The surface this nanobody covers on its target, a 2Fe-2S ferredoxin from Alphaproteobacteria, is a patchwork of short helices and loops, where methionines, cysteines and a phenylalanine lie among polar side chains. None of these binders has been made or assayed, so every structure and binding effect here is computed.

Target sequence: MPKITFALPDGKERTCSANEGLSLMEVALQNALPGIIAECNGSAACATCHVIVEDALAAMLDPISEHENDMLEFTAAARQPGSRLSCQIRVDDRLDGAIVRIPAEA

Starting nanobody: EVQLVESGGGVVQPGGSLRLSCAASGFTFSNSDLYWYRQAAGIERELIASIEFDGTTFYVDSVKGRFTISRDNSENTMYLQMNSLRAEDTGLYYCTALEFVIAAKRLLVYDYWGQGTLVTVSS

Predicted structure:
């Protein structure tokens, strides 16, 4: 089971074990990571799945789609090098040991 | 009001088939990624299949070749065809959706969950 480390906006890190096939957003939600996505009561969860991946991780991931690329221009935190949507990144064995940063809101 | 309503669950013998449906309303179905999760008697939900807004599918290894996910955007409905069912497929099956919305030049991602439909594979 891959282990993924989330670097949080407060400077702390959380390492999560993740089932293959989950998105990084789903892993974060299952682990109730602070500062990522505010839950909305009932049928809606909030806000942003914006993460920053380092170049080495980016090289292992599937190419960013036109749809994701367009959506990254609308994230609450400004797009920067390595910006991805966590809901578009699927967990597999290649992500074991990966570190993913959640950007602080500008 | 957003709704995801699962149906088609029931009791079936090993080797049997079931087709689950998820009827959606209250959000833009065609611009949403859709998922089936299951929760066996125990503590963890697991993703079993997904279908993106563009039709791209994913299956976990335990269901590949046995389950087929599909969507009908004209009827706002997602399906899960489950064949060659096994006792370990027993559980509560959830329909879920991620809706992508750009409002006031901001991306919003909404995560919607249904109530689940029970599938029991008797051994």
């Amino acid at each position: 089971m891959p282990k993924i480390t989330f670097a949080l906006p407060d400077g702390k890190e959380r390492t999560c074990s993740a089932n293959e096939g989950l998105s990084l957003m789903e892993v974060a939600l299952q682990n109730a990571l602070p500062g990522i996505i505010a839950e909305c009561n009932g049928s809606a969860a909030c806000a942003t799945c914006h993460v920053i991946v380092e170049d080495a991780l980016a090289a292992m991931l599937d190419p960013i789609s036109e749809h994701e690329n367009d959506m990254l221009e609308f994230t609450a935190a400004a797009r920067q090098p390595g910006s991805r949507l966590s809901c578009q990144i699927r967990v597999d064995d290649r992500l074991d040991g990966a570190i993913v940063r959640i950007p602080a809101e500008a | 009001e957003v709704q995801l309503v699962e149906s088609g669950g029931g009791v079936v013998q090993p080797g049997g088939s079931l087709r689950l449906s998820c009827a959606a309303s209250g959000f833009t179905f065609s611009n949403s990624d859709l998922y089936w999760y299951r929760q066996a008697a125990g503590i963890e939900r697991e993703l079993i299949a997904s279908i993106e807004f563009d039709g791209t599918t994913f299956y976990v290894d335990s269901v590949k070749g046995r389950f087929t996910i599909s969507r009908d955007n004209s009827e706002n409905t997602m399906y899960l065809q489950m064949n060659s069912l096994r006792a370990e497929d027993t559980g509560l099956y959830y329909c879920t959706a991620l809706e992508f919305v750009i409002a006031a030049k901001r991306l919003l991602v909404y995560d919607y969950w249904g109530q689940g439909t029970l599938v029991t594979v008797s051994s």

At the outset, the binder's CDR3 loop lies across target Met25, Cys49, Met71, Phe74, Leu85 and Cys87, while CDR2 meets target His67 and the framework meets target Gly21. Each mutant is built on the current lead, the best design so far, and compared with it.

Binder Val101, in CDR3, has no lasting contact with the target. Does p.Val101Glu help, hurt or make no difference?

Prediction: It hurts badly, and no reliable bound arrangement emerges. Contacts don't explain this, though a new charge might disturb the loop's shape.

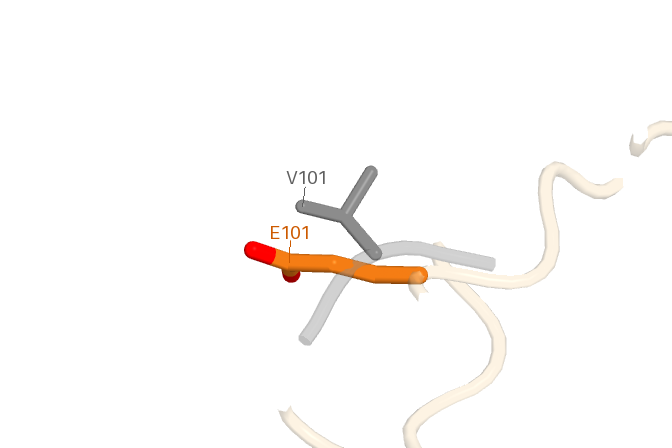
The p.Val101Glu mutant is overlaid on the lead's pose, old side chain gray and new one orange, with no target residue (blue in other close-ups) near enough to draw. Dashes in these pictures mark polar contacts in a single prediction; a bond that most other predictions lack is treated as absent in the text.

Binder Glu52, in CDR2, also lacks a steady partner. Would p.Glu52Asn bind less well than the current lead?

Prediction: No, it binds better and becomes the lead. Asn52 only grazes target Gln88, so shedding the negative charge may matter more than the new contact.

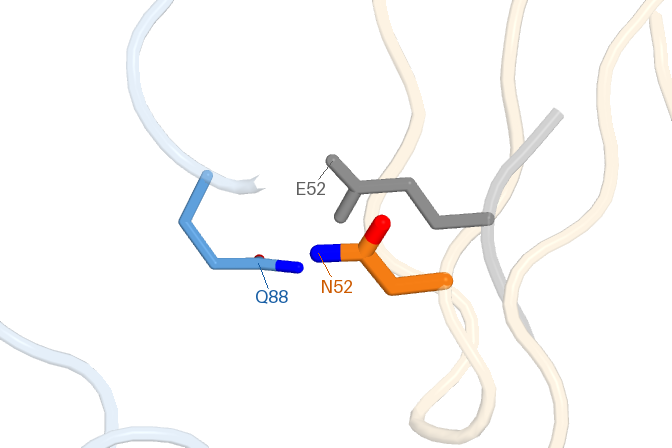
The p.Glu52Asn mutation is shown with target Gln88.

Binder Tyr35, in CDR1, brushes target Cys87 and Arg90. Following p.Tyr35Gln, how does binding compare?

Prediction: It is comparable, and the lead keeps tyrosine. Gln35 makes no consistent contact, suggesting that the ring's light touches add little here.

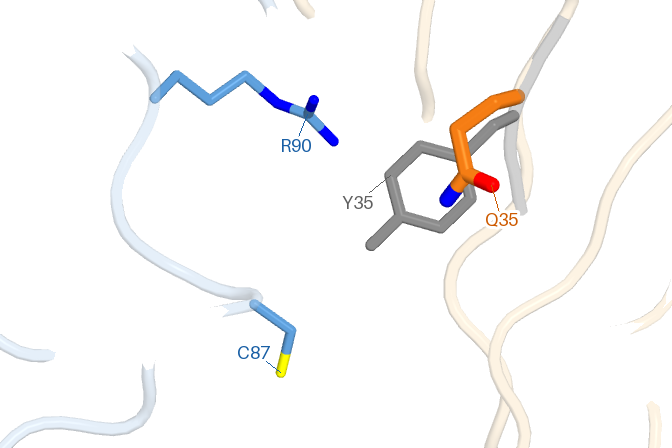
The p.Tyr35Gln mutation is shown with target Cys87 and Arg90.

In the binder's CDR2, Phe53 rests against target His67. In CDR3, Leu108 has no regular partner, and Val109 skims target Met25, Ala45, Cys46, Ala47 and Cys49. Could p.Phe53Ile + p.Leu108His + p.Val109Leu cost the binder some grip?

Prediction: No, the grip tightens, and all three mutations carry forward. Ile53 still meets His67, His108 has no steady contact, and Leu109 settles against Cys49. The longer leucine may fill space that valine leaves open, but the credit can't be divided.

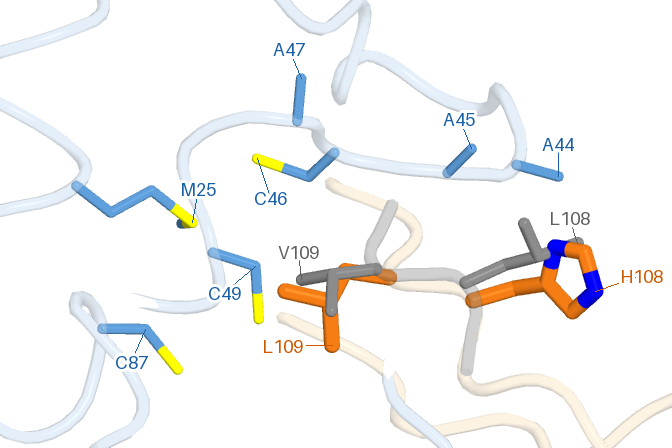
The p.Val109Leu + p.Leu108His mutations appear with target Met25, Ala44, Ala45, Cys46, Ala47, Cys49 and Cys87.

Binder Leu109 now leans on target Cys49. Does p.Leu109His raise, lower or preserve binding?

Prediction: It lowers binding sharply, with no convincing fit to the target, so leucine stays. A flat, polar ring probably suits this largely nonpolar spot less well than leucine or valine does.

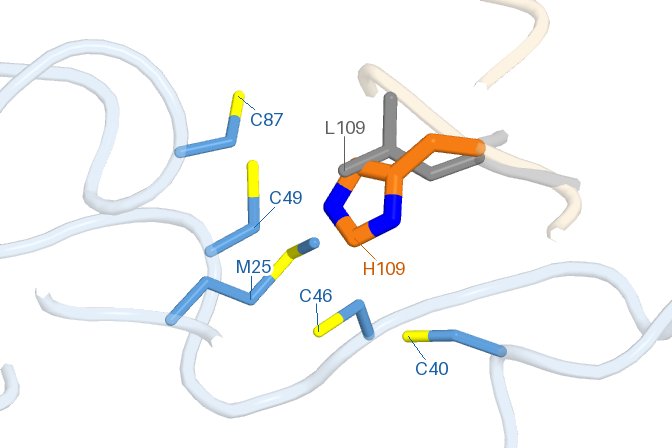
Overlaid on the lead's pose, p.Leu109His appears with target Met25, Cys40, Cys46, Cys49 and Cys87.

Binder Tyr110 lies against target Gly42, Ser43 and Ala44, while its CDR3 neighbors His108 and Tyr112 have no stable contacts. Is p.His108Met + p.Tyr110Thr + p.Tyr112Asn helpful, harmful or neutral?

Prediction: It is very harmful, and the binder can't be placed reliably. Losing the ring at 110 is a plausible cause, although either of the other mutations could contribute.

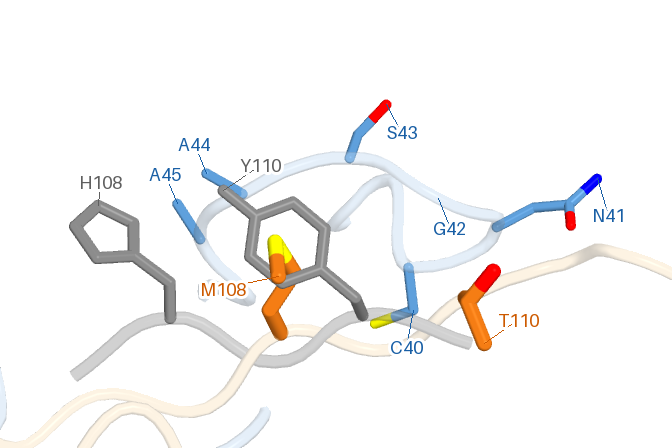
An overlay shows p.Tyr110Thr + p.His108Met with target Cys40 through Ala45.

With binder Tyr110 still against that target loop, would p.Tyr110Phe alone bind less well than the current lead?

Prediction: Yes, far less well, with no dependable bound structure. Only the hydroxyl is removed, so it appears to matter, though the contacts show no hydrogen bond that explains why.

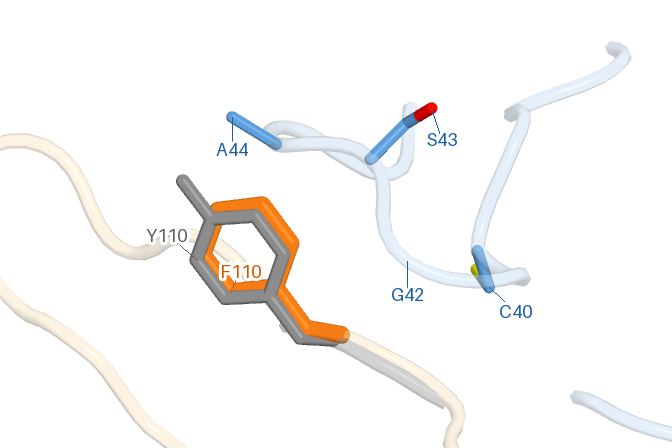
An overlay shows p.Tyr110Phe with target Cys40, Gly42, Ser43 and Ala44.

Binder Ile102, in CDR3, nestles against target Met71 and Phe74. How does binding compare after p.Ile102Thr?

Prediction: It is much worse, and the binder's placement becomes uncertain. Threonine is also branched, but being smaller and polar, it likely covers these greasy side chains poorly.

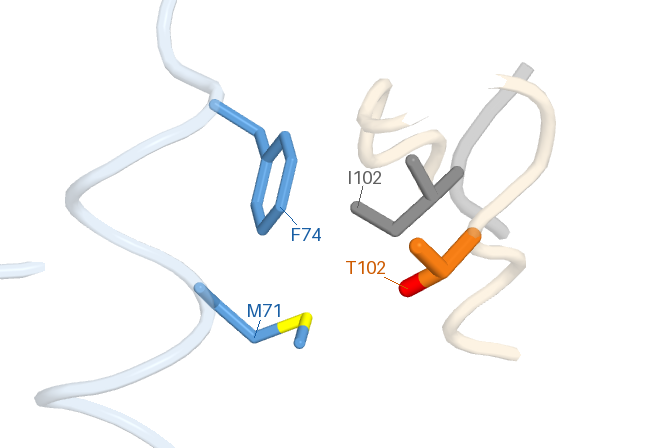
An overlay shows p.Ile102Thr with target Met71 and Phe74.

Binder Asp33, in CDR1, hydrogen-bonds to target Gln88. Could p.Asp33Tyr loosen the binder's hold?

Prediction: Yes, the hold loosens, and aspartate stays. Tyr33 keeps a hydrogen bond to Gln88 and presses against both it and target His67. Elsewhere, binder Leu47 gains contact with target Leu22, and binder Arg106 forms a salt bridge with target Glu105. These additions don't explain the loss, a reminder that more contacts need not mean a better design.

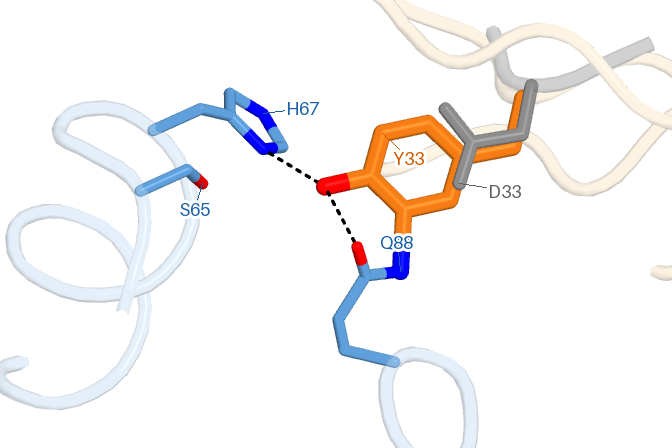
The p.Asp33Tyr mutation is shown with target Ser65, His67 and Gln88.

In the current lead, binder Tyr35 just brushes target Arg90. On this background, does p.Tyr35Gln raise, lower or preserve binding?

Prediction: It raises binding and joins the lead. Gln35 also merely brushes Arg90, but binder framework residues Val60 and Asp61 now meet target Glu20, with Asp61 adding a backbone hydrogen bond. The smaller side chain may let the nanobody settle differently. The same mutation is neutral before the changes at 53, 108 and 109, so its value seems to depend on context.

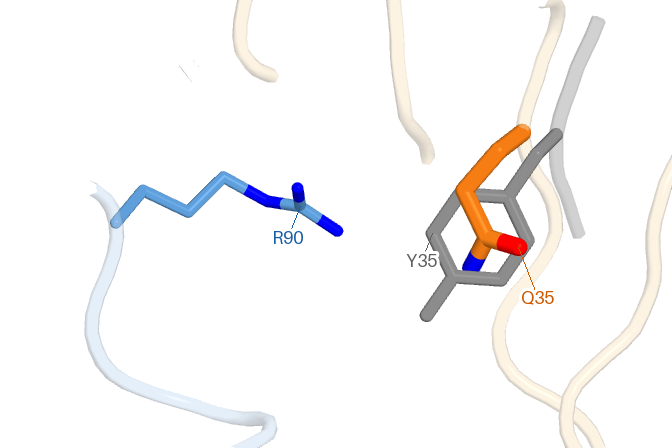
The p.Tyr35Gln mutation is shown with target Arg90.

Binder Gln35 makes only that glancing contact with target Arg90. Does p.Gln35Trp help, hurt or change nothing?

Prediction: It hurts greatly, leaving no credible complex. A position that accepts glutamine and tyrosine may lack room for tryptophan's double ring.

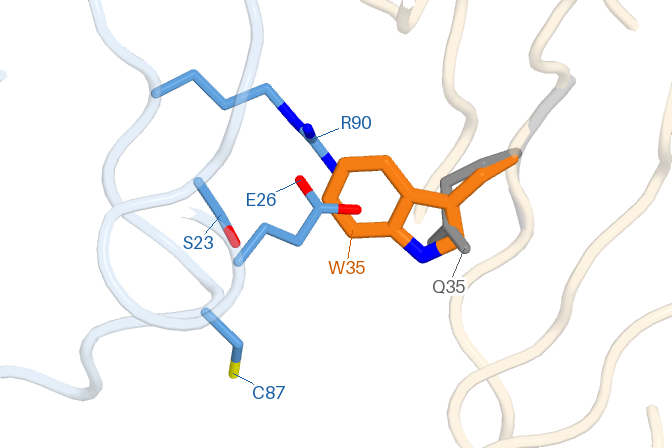
An overlay shows p.Gln35Trp with target Ser23, Glu26, Cys87 and Arg90.

Binder Phe100, in CDR3, sits against target His67, Met71 and Cys87. Would p.Phe100Ile bind less well than the current lead?

Prediction: Yes, much less well, and no clear binding mode emerges. Isoleucine is still hydrophobic, so the ring's reach and flat shape probably count.

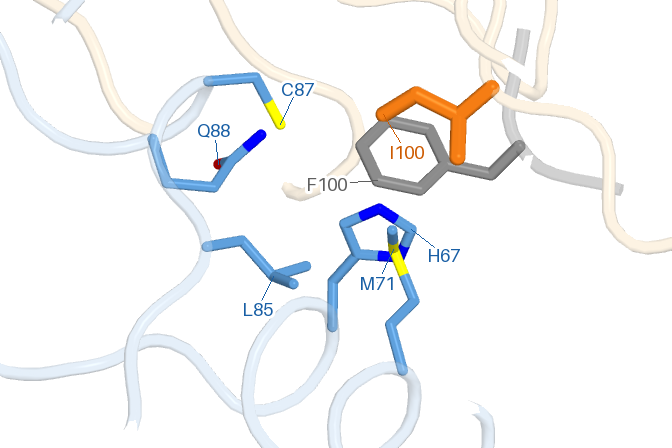
The p.Phe100Ile mutation is shown with target His67, Met71, Leu85, Cys87 and Gln88.

Binder Asp33 hydrogen-bonds to target Gln88, which binder Asn52 grazes, and Leu98 in CDR3 rests on target Met25 and Cys87. Following p.Asp33Ser + p.Asn52Gln + p.Leu98Val, how does binding compare?

Prediction: It is far worse, with no trustworthy placement. The shorter side chains at 33 and 98 may fall short of their partners, but no single mutation can be blamed.

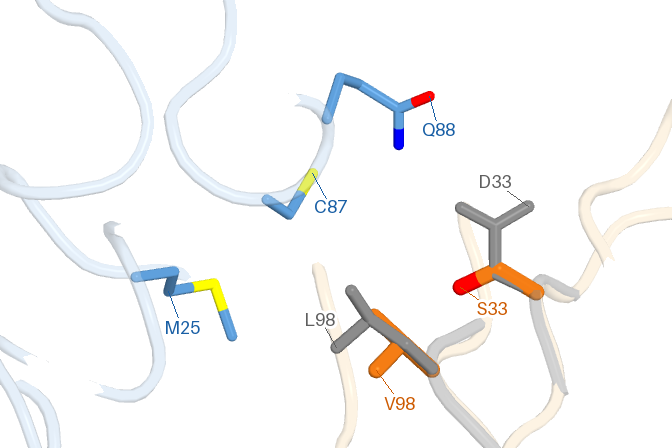
An overlay shows p.Leu98Val + p.Asp33Ser with target Met25, Cys87 and Gln88.

In the binder's CDR2, Ile53 meets target His67 and Phe58 lies against target Gly21 and Arg90. In CDR3, Tyr110 covers target Ser43 and Ala44. Could p.Ile53Thr + p.Phe58Leu + p.Tyr110Thr weaken the grip?

Prediction: Yes, severely, and the bound arrangement is unresolved. Three packing side chains shrink together, which likely strips away useful surface, though their separate effects are unknown.

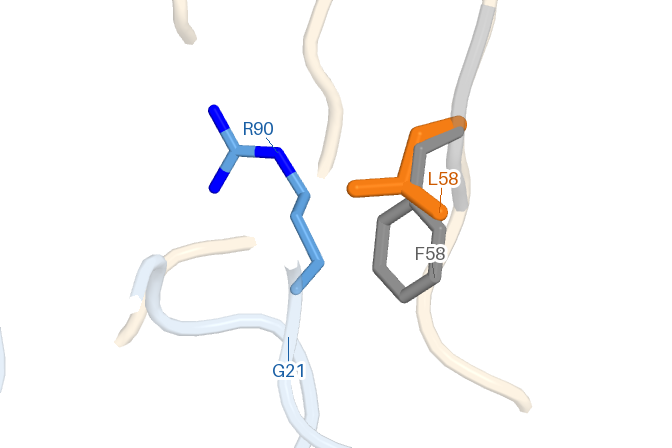
An overlay shows p.Phe58Leu with target Gly21 and Arg90.

Binder Ile102 remains tucked against target Met71 and Phe74. Does p.Ile102Phe raise, lower or preserve binding?

Prediction: It lowers binding greatly. Phe102 touches the same pair, but binder Val60 and Asp61 lose their contacts with target Glu20. The larger ring may shift the whole nanobody. Together with the threonine result, this suggests that both size and hydrophobicity matter here.

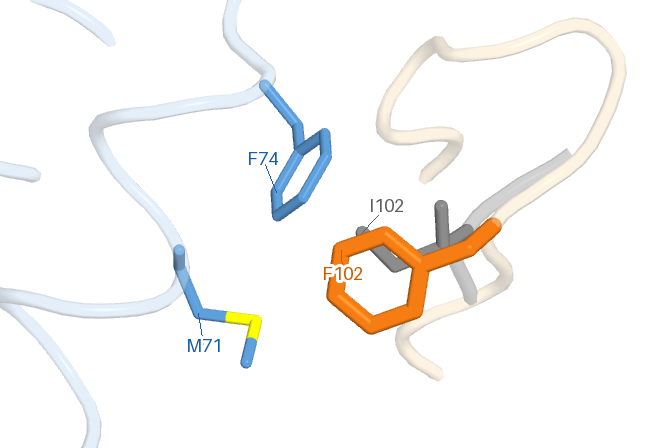
The p.Ile102Phe mutation is shown with target Met71 and Phe74.

In CDR3, binder Phe100 contacts target His67, Met71 and Cys87, and binder Lys105 skims target Phe74. Binder Leu107 fits against target Met71, Phe74 and Leu85, with a backbone-to-backbone hydrogen bond to Phe74. Is p.Phe100Val + p.Lys105Tyr + p.Leu107Arg helpful, harmful or neutral?

Prediction: It is very harmful, and no reliable complex forms. Removing the ring at 100 and bringing a charge onto a hydrophobic patch are both plausible causes, but neither is isolated here.

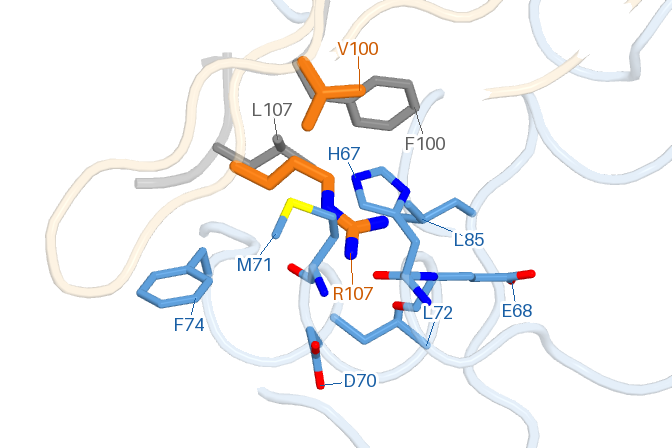
An overlay shows p.Leu107Arg + p.Phe100Val with target residues including His67, Met71, Phe74 and Leu85.

Binder Asp54, in CDR2, lightly touches target Ser65. In CDR3, Leu109 sits against target Ala45 and Cys49, and Asp111 has no steady partner. Would p.Asp54Thr + p.Leu109Asp + p.Asp111Asn bind less well than the current lead?

Prediction: Yes, far less well, with no well-defined position on the target. Burying a carboxylate at 109 is probably costly, in keeping with the histidine result, although the other mutations may share the blame.

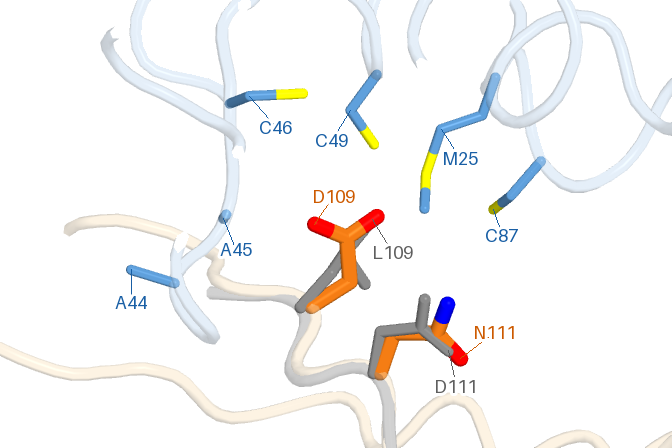
An overlay shows p.Leu109Asp + p.Asp111Asn with target Met25, Ala44, Ala45, Cys46, Cys49 and Cys87.

Binder Phe58 lays its ring against target Gly21 and Arg90. After p.Phe58Asn, how does binding compare?

Prediction: It is much worse. Asn58 holds no lasting contact, and target Glu20 loses both its packing with binder Val60 and its backbone hydrogen bond with binder Asp61. The ring probably helps seat this edge of the interface.

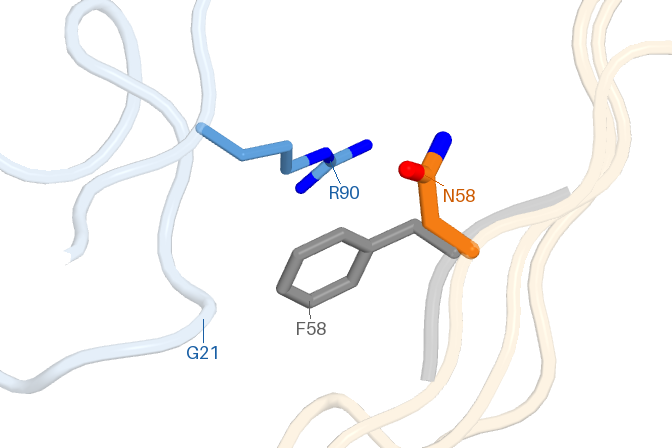
The p.Phe58Asn mutation is shown with target Gly21 and Arg90.

The best design overall carries p.Tyr35Gln + p.Glu52Asn + p.Phe53Ile + p.Leu108His + p.Val109Leu. It is predicted to bind far better than the starting nanobody, with moderate confidence in the modelled interface.

Final sequence: EVQLVESGGGVVQPGGSLRLSCAASGFTFSNSDLQWYRQAAGIERELIASINIDGTTFYVDSVKGRFTISRDNSENTMYLQMNSLRAEDTGLYYCTALEFVIAAKRLHLYDYWGQGTLVTVSS

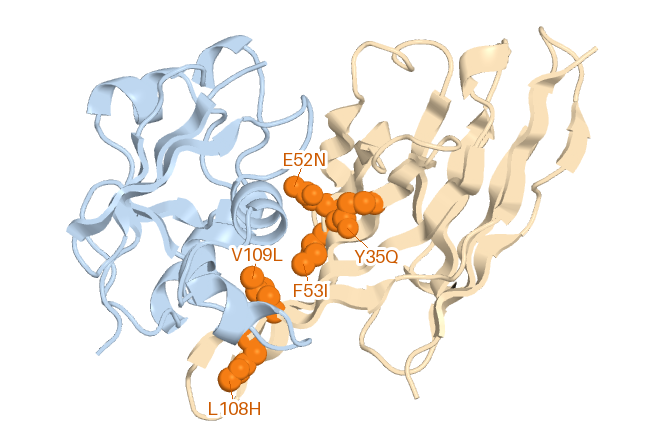
The whole final complex shows the target in pale blue and the binder in pale orange, with side chains that differ from the start as orange spheres.

For this target, the predictions favor a closely fitted, hydrophobic CDR3. Binder Phe100, Ile102 and Leu107 gather around target Met71, binder Leu98 covers target Met25 and Cys87, and binder Leu109 meets target Ala45 and Cys49. Single mutations support an aromatic ring at 100, a medium aliphatic side chain at 102, leucine over histidine at 109, and tyrosine with its hydroxyl at 110. The case for Leu98 and Leu107 rests on contacts and combined mutations.

Around that core, the predictions favor binder Phe58 against target Gly21 and Arg90, binder Asp33 bonded to target Gln88, and neutral amides at binder positions 35 and 52. In the final model, binder Ile53 also meets target His67, while binder Tyr37, Ser50 and Asp61 hydrogen-bond to target Glu26, Arg90 and Glu20, respectively. The changes they disfavor in the binder are polar or charged replacements in the hydrophobic core, bulky rings at 33 and 102, tryptophan at 35, and glutamate at 101, even though the valine there has no steady contact with the target.